A binder for this site on small, acid-soluble spore protein N faces a mixed chemical problem. The largely helical surface places aromatic and aliphatic side chains among carboxylates, amides and hydroxyls, so covering its nonpolar parts risks stripping water from polar groups that then need new partners.

Target sequence: MPYHKNQQQAFQAAQQGTEQAKDVYTNIVSNDPDYGTHLKRLKNEVNEAYQQIENALEVASEHQKSQLQQFQQDLQSIMNEVNE

Starting nanobody sequence: QVQLVESGGGLVQAGGSLRLSCAASGFTSSIRKMAWFRRAPGKEREFVAAIFYSADATFYTDSVKGRFTISRDHAKNTVSLQMNSLRPEDTAVYYCAARLPGGRRRSIGGLDYWGQGTRVTVSA

In silico complex, binder last:
């Protein structure tokens, strides 16, 4: 992981990764009958987003840390539902 | 008895706003998630927005992002959908739905209880 990326680039990557995972979840919710095929894709997108958030937290400002923590909670809500 | 009751629907001109509410009663366990779906004339029901109770995580279908806001009243088991910048294509019956912990629907996004719906009409 390049440590020289600025705070803005790391935060934007985490934000985009989180939105992509949330979009995958939303698309699955809209097409309810075949969630099994989408589950592997969803888990992959969530895991990638978690990694991007962890990378961003290493360099985040205090304001960014609060937003990154909310991104983690959004992803955890998805995974809690999946693991029920 | 478990009941979800929607309110706030009506007729509004394009560009206007409406606020829908969903009141939940008769639940014996904590609600995990509340969601709004809508069914437009001649179309299948589609997802609009959801809120998870544990962290107020919110989700929106692309066509409403930036215009609709889902929120909840922590004390009253009431969920609201603030709909701004309404368009004729938002015309639909809007349904509230709820998921409980460990409900019978194990599919992703499954909802255990549904309301009867409230009609929203957006005129050009």
């Amino acid at each position: 992981m390049p440590y020289h990326k600025n705070q803005q680039q790391a935060f934007q990557a985490a934000q985009q990764g989180t939105e992509q995972a949330k979009d995958v979840y939303t698309n699955i919710v809209s097409n309810d009958p075949d969630y099994g095929t989408h589950l592997k894709r969803l888990k992959n997108e969530v895991n990638e987003a978690y990694q991007q958030i962890e990378n961003a937290l290493e360099v985040a400002s205090e304001h960014q840390k609060s937003q990154l923590q909310q991104f983690q909670q959004d992803l955890q809500s998805i995974m809690n539902e999946v693991n029920e | 008895q478990v009941q979800l009751v929607e309110s706030g629907g009506g007729l509004v001109q394009a560009g206007g706003s409406l606020r829908l509410s969903c009141a939940a009663s008769g639940f014996t366990s904590s609600i995990r998630k509340m969601a709004w779906f809508r069914r437009a004339p001649g179309k299948e029901r589609e997802f609009v927005a959801a809120i998870f109770y544990s962290a107020d995580a919110t989700f929106y279908t692309d066509s409403v992002k930036g215009r609709f806001t889902i929120s909840r009243d922590h004390a009253k088991n009431t969920v609201s959908l603030q709909m701004n910048s309404l368009r004729p294509e938002d015309t639909a019956v809007y349904y509230c739905a709820a998921r409980l912990p460990g409900g019978r629907r194990r599919s992703i996004g499954g909802l255990d209880y549904w309301g009867q719906g409230t009609r929203v009409t957006v005129s050009a």

All structures and effects on binding are a prediction model's presumably reasonable guesses, and none has been measured. Numbering is sequential along each chain and follows no antibody scheme. Every mutation is made in the nanobody, and each mutant is compared with the template, the best design up to that point.

Mutant 1 combines lysine 33 to leucine, alanine 57 to threonine and serine 107 to aspartate, and is predicted to improve binding. In CDR2, Thr57 keeps alanine's contact with target Asp74 and adds a hydrogen bond, a natural pairing of hydroxyl and carboxylate. In CDR1, Leu33 gives up lysine's hydrogen bond to target Tyr25 and salt bridge with Glu81. The nanobody shifts, and CDR3 residue 107 moves from target Tyr35 to Val29. Binder Phe59 gains contact with target Thr26, while binder Arg99 loses its salt bridge to target Glu84. No single mutation can be credited, and all three enter the template.

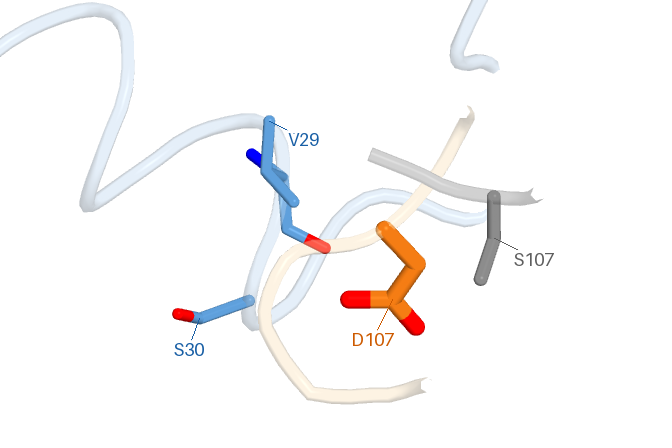
Serine 107 to aspartate near target Val29 and Ser30, with the earlier binder overlaid on the new pose, the old side chain in gray, the new one in orange and target residues in blue. Each close-up shows one of several predicted models, with close polar atoms joined by dashes; only those that persist from model to model count as bonds in the text.

Mutant 2 carries phenylalanine 52 to tyrosine, threonine 58 to glutamine, aspartate 107 to tryptophan and isoleucine 108 to tyrosine. It is expected to reduce affinity sharply, and yields no reliable complex. In the template, Phe52 lies against target Tyr25, Ser77 and Glu81, and the Thr58 backbone bonds to target Lys22. Binder Asp107 and Ile108 touch target Val29 and Tyr25, respectively. Every replacement is larger, so crowding is a plausible cause.

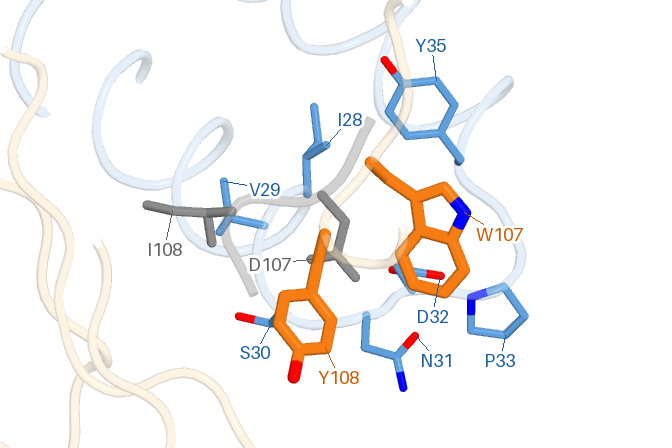
Aspartate 107 to tryptophan and isoleucine 108 to tyrosine, beside target Ile28, Val29, Ser30 and Tyr35.

In mutant 3, leucine 33 to isoleucine with arginine 105 to lysine is predicted to impair binding. Leu33 has no persistent partner, and Arg105 in CDR3 only grazes target Glu81. These sparse contacts do not explain why such conservative mutations leave the binding mode uncertain.

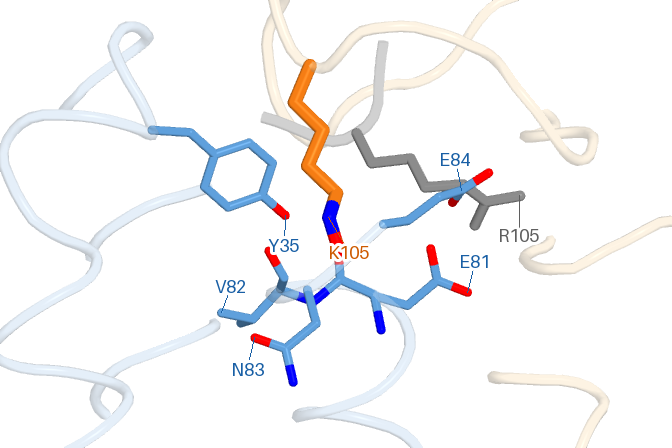
Arginine 105 to lysine, with target Tyr35 and Glu81 through Glu84.

Alanine 55 to tyrosine and threonine 58 to alanine, paired in mutant 4, are expected to hurt binding badly. Both CDR2 positions hydrogen-bond through their backbone in the template, Ala55 to target Gln70 and Thr58 to target Lys22. Such bonds could survive a side-chain swap, yet the mutant cannot be placed with confidence. The bulky ring may not fit, or the loop may change shape.

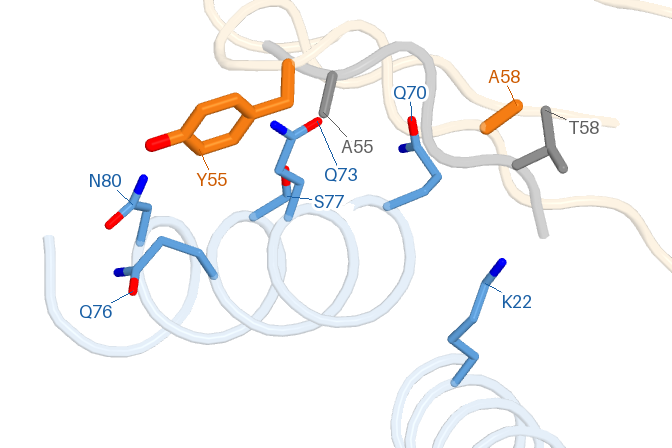
Alanine 55 to tyrosine and threonine 58 to alanine, near target Lys22, Gln70, Gln73 and Ser77.

Mutant 5, arginine 105 to leucine, is predicted to be strongly deleterious, and no dependable pose emerges. Losing a positive charge near target Glu81 may matter in this template, but arginine's marginal contact hardly accounts for so large an effect.

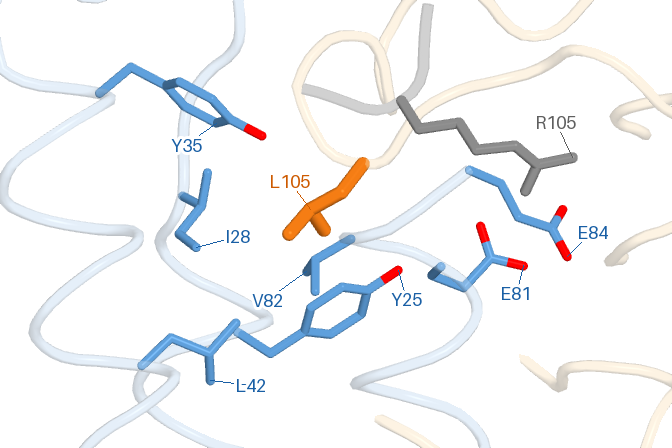
Arginine 105 to leucine, with target residues including Tyr25, Tyr35 and Glu81.

Mutant 6 changes leucine 111 to tyrosine and is expected to reduce affinity greatly. This CDR3 leucine makes no lasting contact with the target, and the mutant has no well-defined pose, so the contacts offer no explanation.

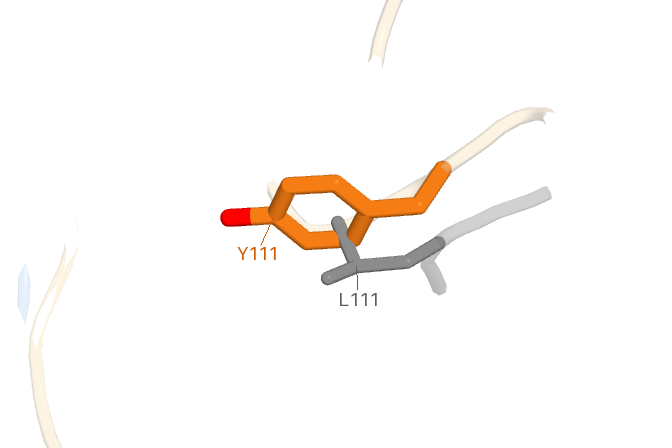
Leucine 111 to tyrosine, with no target residue near enough to be drawn.

Arginine 99 to asparagine, in mutant 7, is predicted to impair binding severely. Arg99 in CDR3 forms a salt bridge with target Glu81. Asparagine is shorter and uncharged, and loss of that ion pair probably contributes to the absence of a convincing complex.

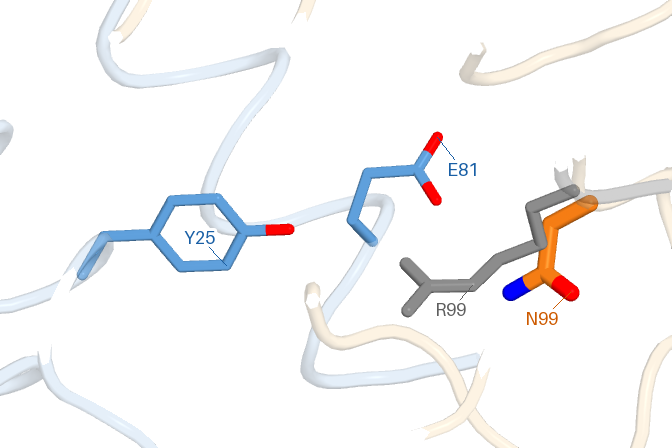
Arginine 99 to asparagine, beside target Tyr25 and Glu81.

Mutant 8 joins arginine 105 to lysine with aspartate 107 to tyrosine, and is expected to hurt binding greatly. Lysine preserves the charge near target Glu81, while tyrosine puts a large ring where a small acid rests on target Val29. The resulting pose is uncertain, and either mutation could be responsible.

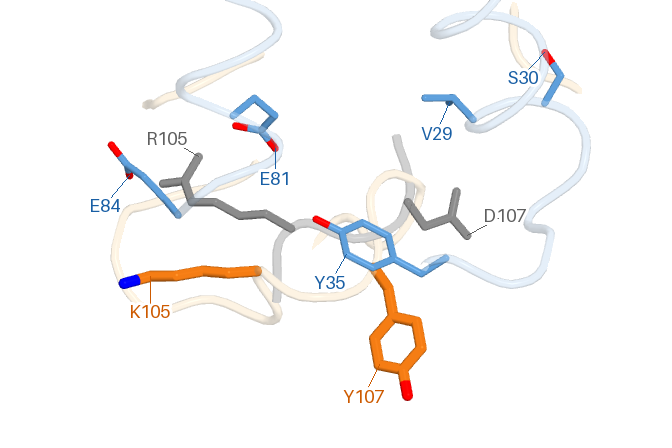
Aspartate 107 to tyrosine and arginine 105 to lysine, with target Val29, Ser30, Tyr35 and Glu81.

Mutant 9 introduces phenylalanine 52 to tyrosine, serine 54 to threonine, aspartate 107 to lysine and isoleucine 108 to threonine. The set is predicted to be highly deleterious. Binder Phe52 and Ile108, which both touch target Tyr25, become more polar. Binder Ser54, hydrogen-bonded to target Ser77, gains a methyl group, and the charge beside target Val29 is reversed. No trustworthy complex results, and these effects cannot be separated.

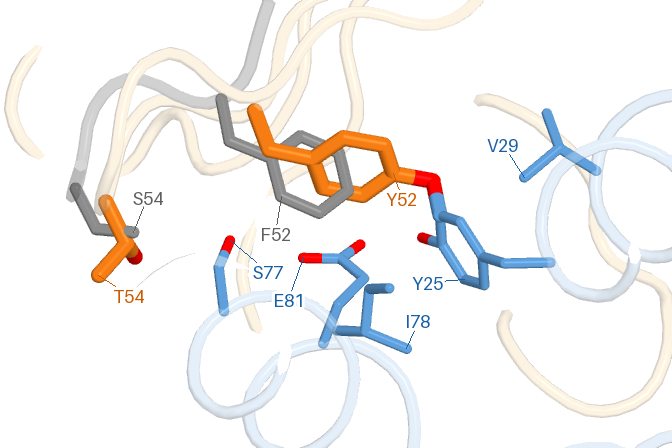
Phenylalanine 52 to tyrosine and serine 54 to threonine, near target Tyr25, Ser77, Ile78 and Glu81.

In mutant 10, phenylalanine 52 to isoleucine with alanine 55 to serine is expected to enhance affinity. Ile52 stays against target Ser77 and Glu81 but exchanges Tyr25 for Ile78, a reasonable aliphatic match. Ser55 hydrogen-bonds to target Ser77, replacing alanine's backbone bond to target Gln70. As the pose adjusts, binder Arg32 settles against target Glu81 and Glu84, binder Leu33 reaches target Tyr25, and binder Asp107 leaves target Val29. The gain may come from either side chain or from this repositioning. Both mutations join the template.

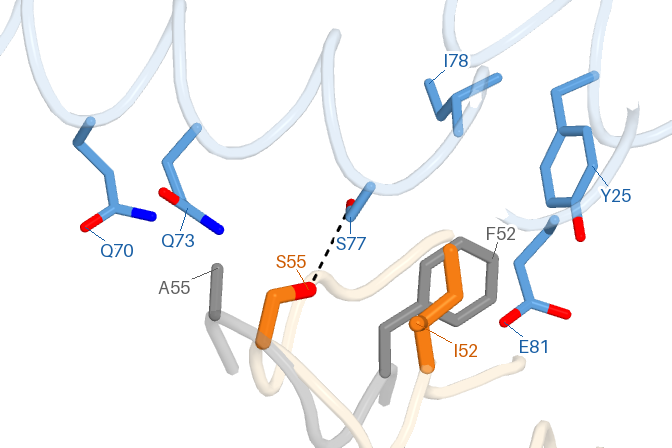
Phenylalanine 52 to isoleucine and alanine 55 to serine, with target Tyr25, Gln70, Ser77 and Ile78.

Mutant 11 combines threonine 58 to glutamate, phenylalanine 59 to lysine and arginine 99 to asparagine, and is predicted to impair binding drastically. A charged chain replaces the CDR2 ring that covers target Lys22, Tyr25, Thr26 and Ile78, next to the backbone bond made by binder Thr58. The arginine that pairs with target Glu81 also goes, and no credible pose remains. That mutation was damaging alone in the earlier template, so the other two cannot be judged here.

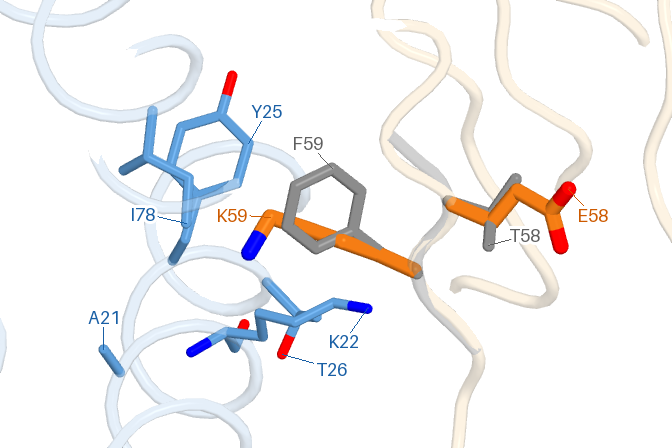
Phenylalanine 59 to lysine and threonine 58 to glutamate, overlaid on the template's pose near target Lys22, Tyr25, Thr26 and Ile78.

Mutant 12 alters CDR3 through arginine 104 to glycine, arginine 105 to leucine, glycine 110 to alanine and leucine 111 to tyrosine. Together these are expected to help binding. Neither arginine has a stable partner in the template, whereas Leu105 now lies on target Tyr25 and Thr26, and Gly104 brushes target Ile28. Positions 110 and 111 withdraw from the region of target Val29. In the shifted pose, new hydrogen bonds link binder Arg99 to target Tyr25, binder Arg106 to the target Thr26 backbone, and the binder Ser55 backbone to target Gln70. Binder Arg32 and Leu33 lose their recently gained packing.

Leu105 and Tyr111 were each predicted to be very harmful alone in an earlier template, so context evidently matters. Glycine's flexibility may let the loop bring leucine onto the aromatic surface, although no mutant isolates this. All four mutations are carried forward.

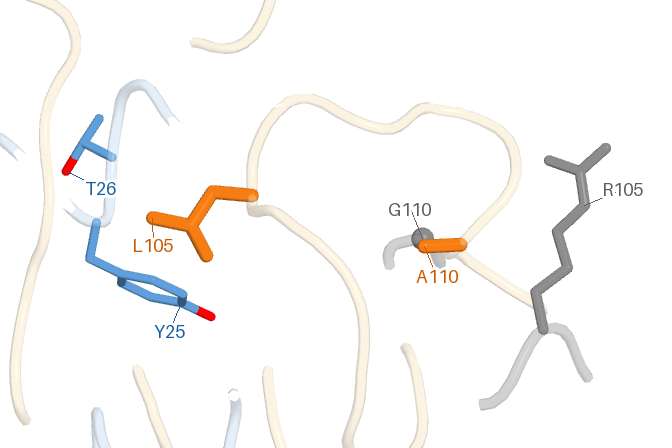
Arginine 105 to leucine and glycine 110 to alanine, with target Tyr25 and Thr26 and the earlier binder overlaid on the new pose.

Mutant 13 comprises phenylalanine 59 to tyrosine, glycine 104 to valine, arginine 106 to serine and aspartate 107 to tryptophan, and is expected to reduce affinity steeply. In the template, Arg106 hydrogen-bonds to target Thr26 and Asn27, and Asp107 to target Ser30. The replacements probably cannot reproduce these bonds. Valine also restricts the loop, and tyrosine adds a hydroxyl to the ring lying on target Tyr25 and Ile78. Any of these could underlie the lack of a reliable pose.

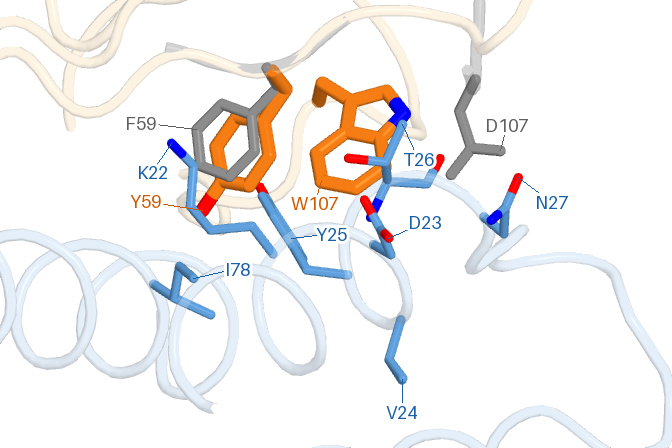
Aspartate 107 to tryptophan and phenylalanine 59 to tyrosine, overlaid on the template's pose with target Lys22 through Asn27 and Ile78.

Proline 101 to serine, in mutant 14, is predicted to improve binding. The CDR3 proline rests on target Glu84, whereas serine only skims target Glu81. The gains lie elsewhere: binder Arg32 bonds to the backbone of target Asn80, and both Arg32 and binder Ile52 close onto target Glu81. Releasing proline's backbone constraint may let these residues seat better. Ser101 enters the template.

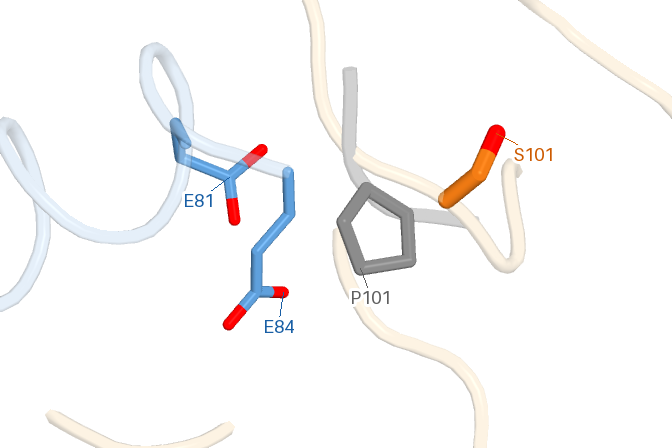
Proline 101 to serine, beside target Glu81 and Glu84.

Mutant 15 pairs threonine 58 to valine with phenylalanine 59 to serine and is expected to hurt binding severely. Thr58 engages target Lys22 through its backbone, while Phe59 spans target Lys22, Tyr25 and Ile78. A small polar serine is unlikely to cover that surface, which may be why no clear binding mode appears.

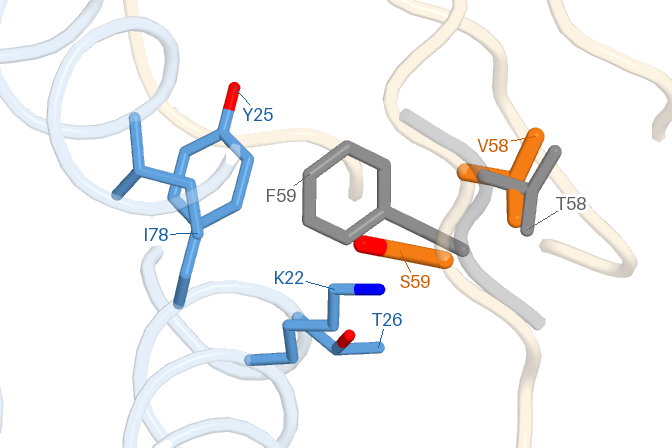
Phenylalanine 59 to serine and threonine 58 to valine, with target Lys22, Tyr25, Thr26 and Ile78.

Mutant 16, glycine 103 to leucine, is predicted to be deleterious. The CDR3 glycine uses its backbone to hydrogen-bond with target Tyr25 and the Glu81 main chain. Leucine instead leans on target Tyr35, Glu81 and Val82. Binder Arg32 loses its bond to target Asn80 and its packing against Glu81, and binder Arg106 parts from target Val29. The added nonpolar contact apparently does not repay the loss of glycine's close approach.

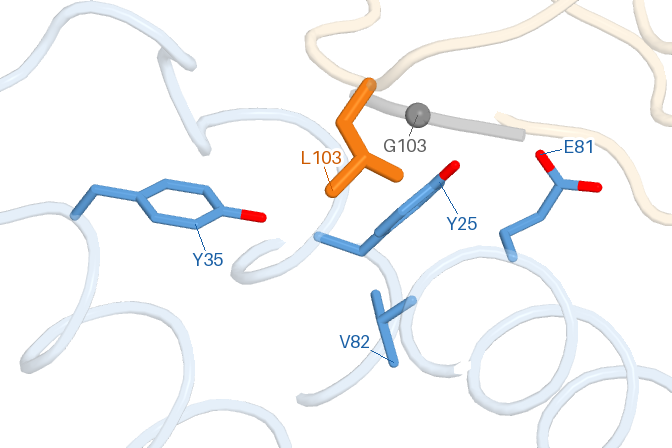
Glycine 103 to leucine, among target Tyr25, Tyr35, Glu81 and Val82.

In mutant 17, threonine 58 to valine is predicted to be roughly neutral, and the template keeps threonine. The backbone bond to target Lys22 survives with the similarly shaped valine, although binder Ile52 slips off target Glu81. This points to the loss of Phe59 as the main problem in mutant 15.

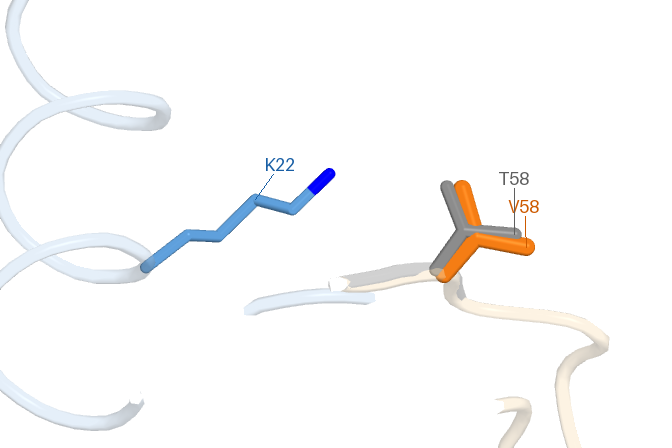
Threonine 58 to valine, next to target Lys22.

Mutant 18, threonine 57 to isoleucine, is expected to reduce affinity greatly. Isoleucine touches target Lys22 and Asp74 but cannot supply threonine's hydrogen bond to Asp74. Binder Arg99 also loses its bonds to target Tyr25 and Glu81, although binder Asp107 gains contact with target Val29. Covering a carboxylate without offering a donor is a likely cost, compounded by the losses at Arg99.

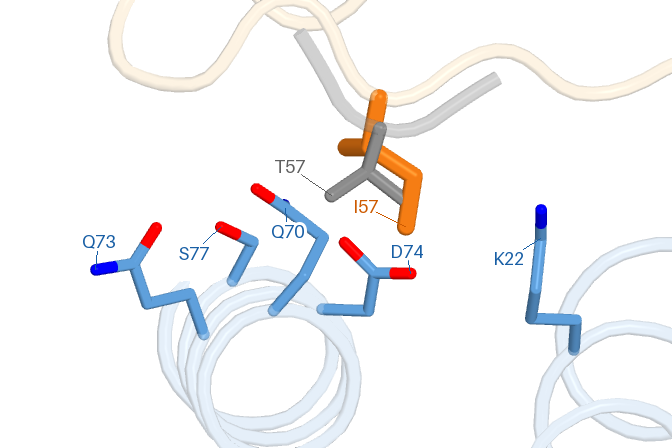
Threonine 57 to isoleucine, with target residues including Lys22, Gln73 and Asp74.

The best design overall is mutant 14, which is predicted to bind far better than the starting nanobody and has a confidently modelled interface. It carries Leu33, Ile52, Ser55, Thr57, Ser101, Gly104, Leu105, Asp107, Ala110 and Tyr111.

Final sequence: QVQLVESGGGLVQAGGSLRLSCAASGFTSSIRLMAWFRRAPGKEREFVAAIIYSSDTTFYTDSVKGRFTISRDHAKNTVSLQMNSLRPEDTAVYYCAARLSGGGLRDIGAYDYWGQGTRVTVSA

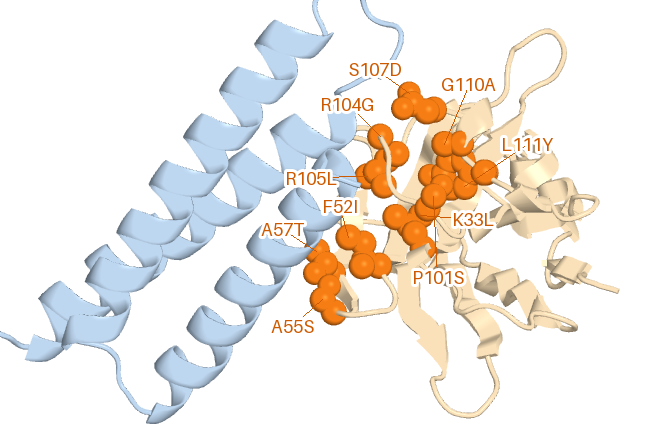
The final complex, with the target in pale blue, the nanobody in pale orange and side chains that differ from the start as orange spheres.

The predictions favor a binder that covers the nonpolar surface around target Tyr25 and Ile78 while satisfying the surrounding polar groups. Phenylalanine at binder position 59 and, in a compatible loop, leucine at 105 provide the cover, with isoleucine at 52 alongside. Small hydroxyl side chains at 55 and 57 suit target Ser77 and Asp74. Arginines at 32 and 99 meet the acidic patch of target Glu81 and Glu84, while binder Arg106 and Asp107 hydrogen-bond along target Thr26, Asn27 and Ser30. Positions 58 and 103 act through their backbones, the former accepting threonine or valine and the latter preferring glycine to leucine.

The predictions disfavor removing the ring at 59, the hydroxyl at 57 or the long cation at 99. Large aromatics at 55 and 107 also look risky, though they appear only alongside other mutations. Preferences at 105 and 111 depend on the rest of the design, so these positions are best judged together with their CDR3 neighbors.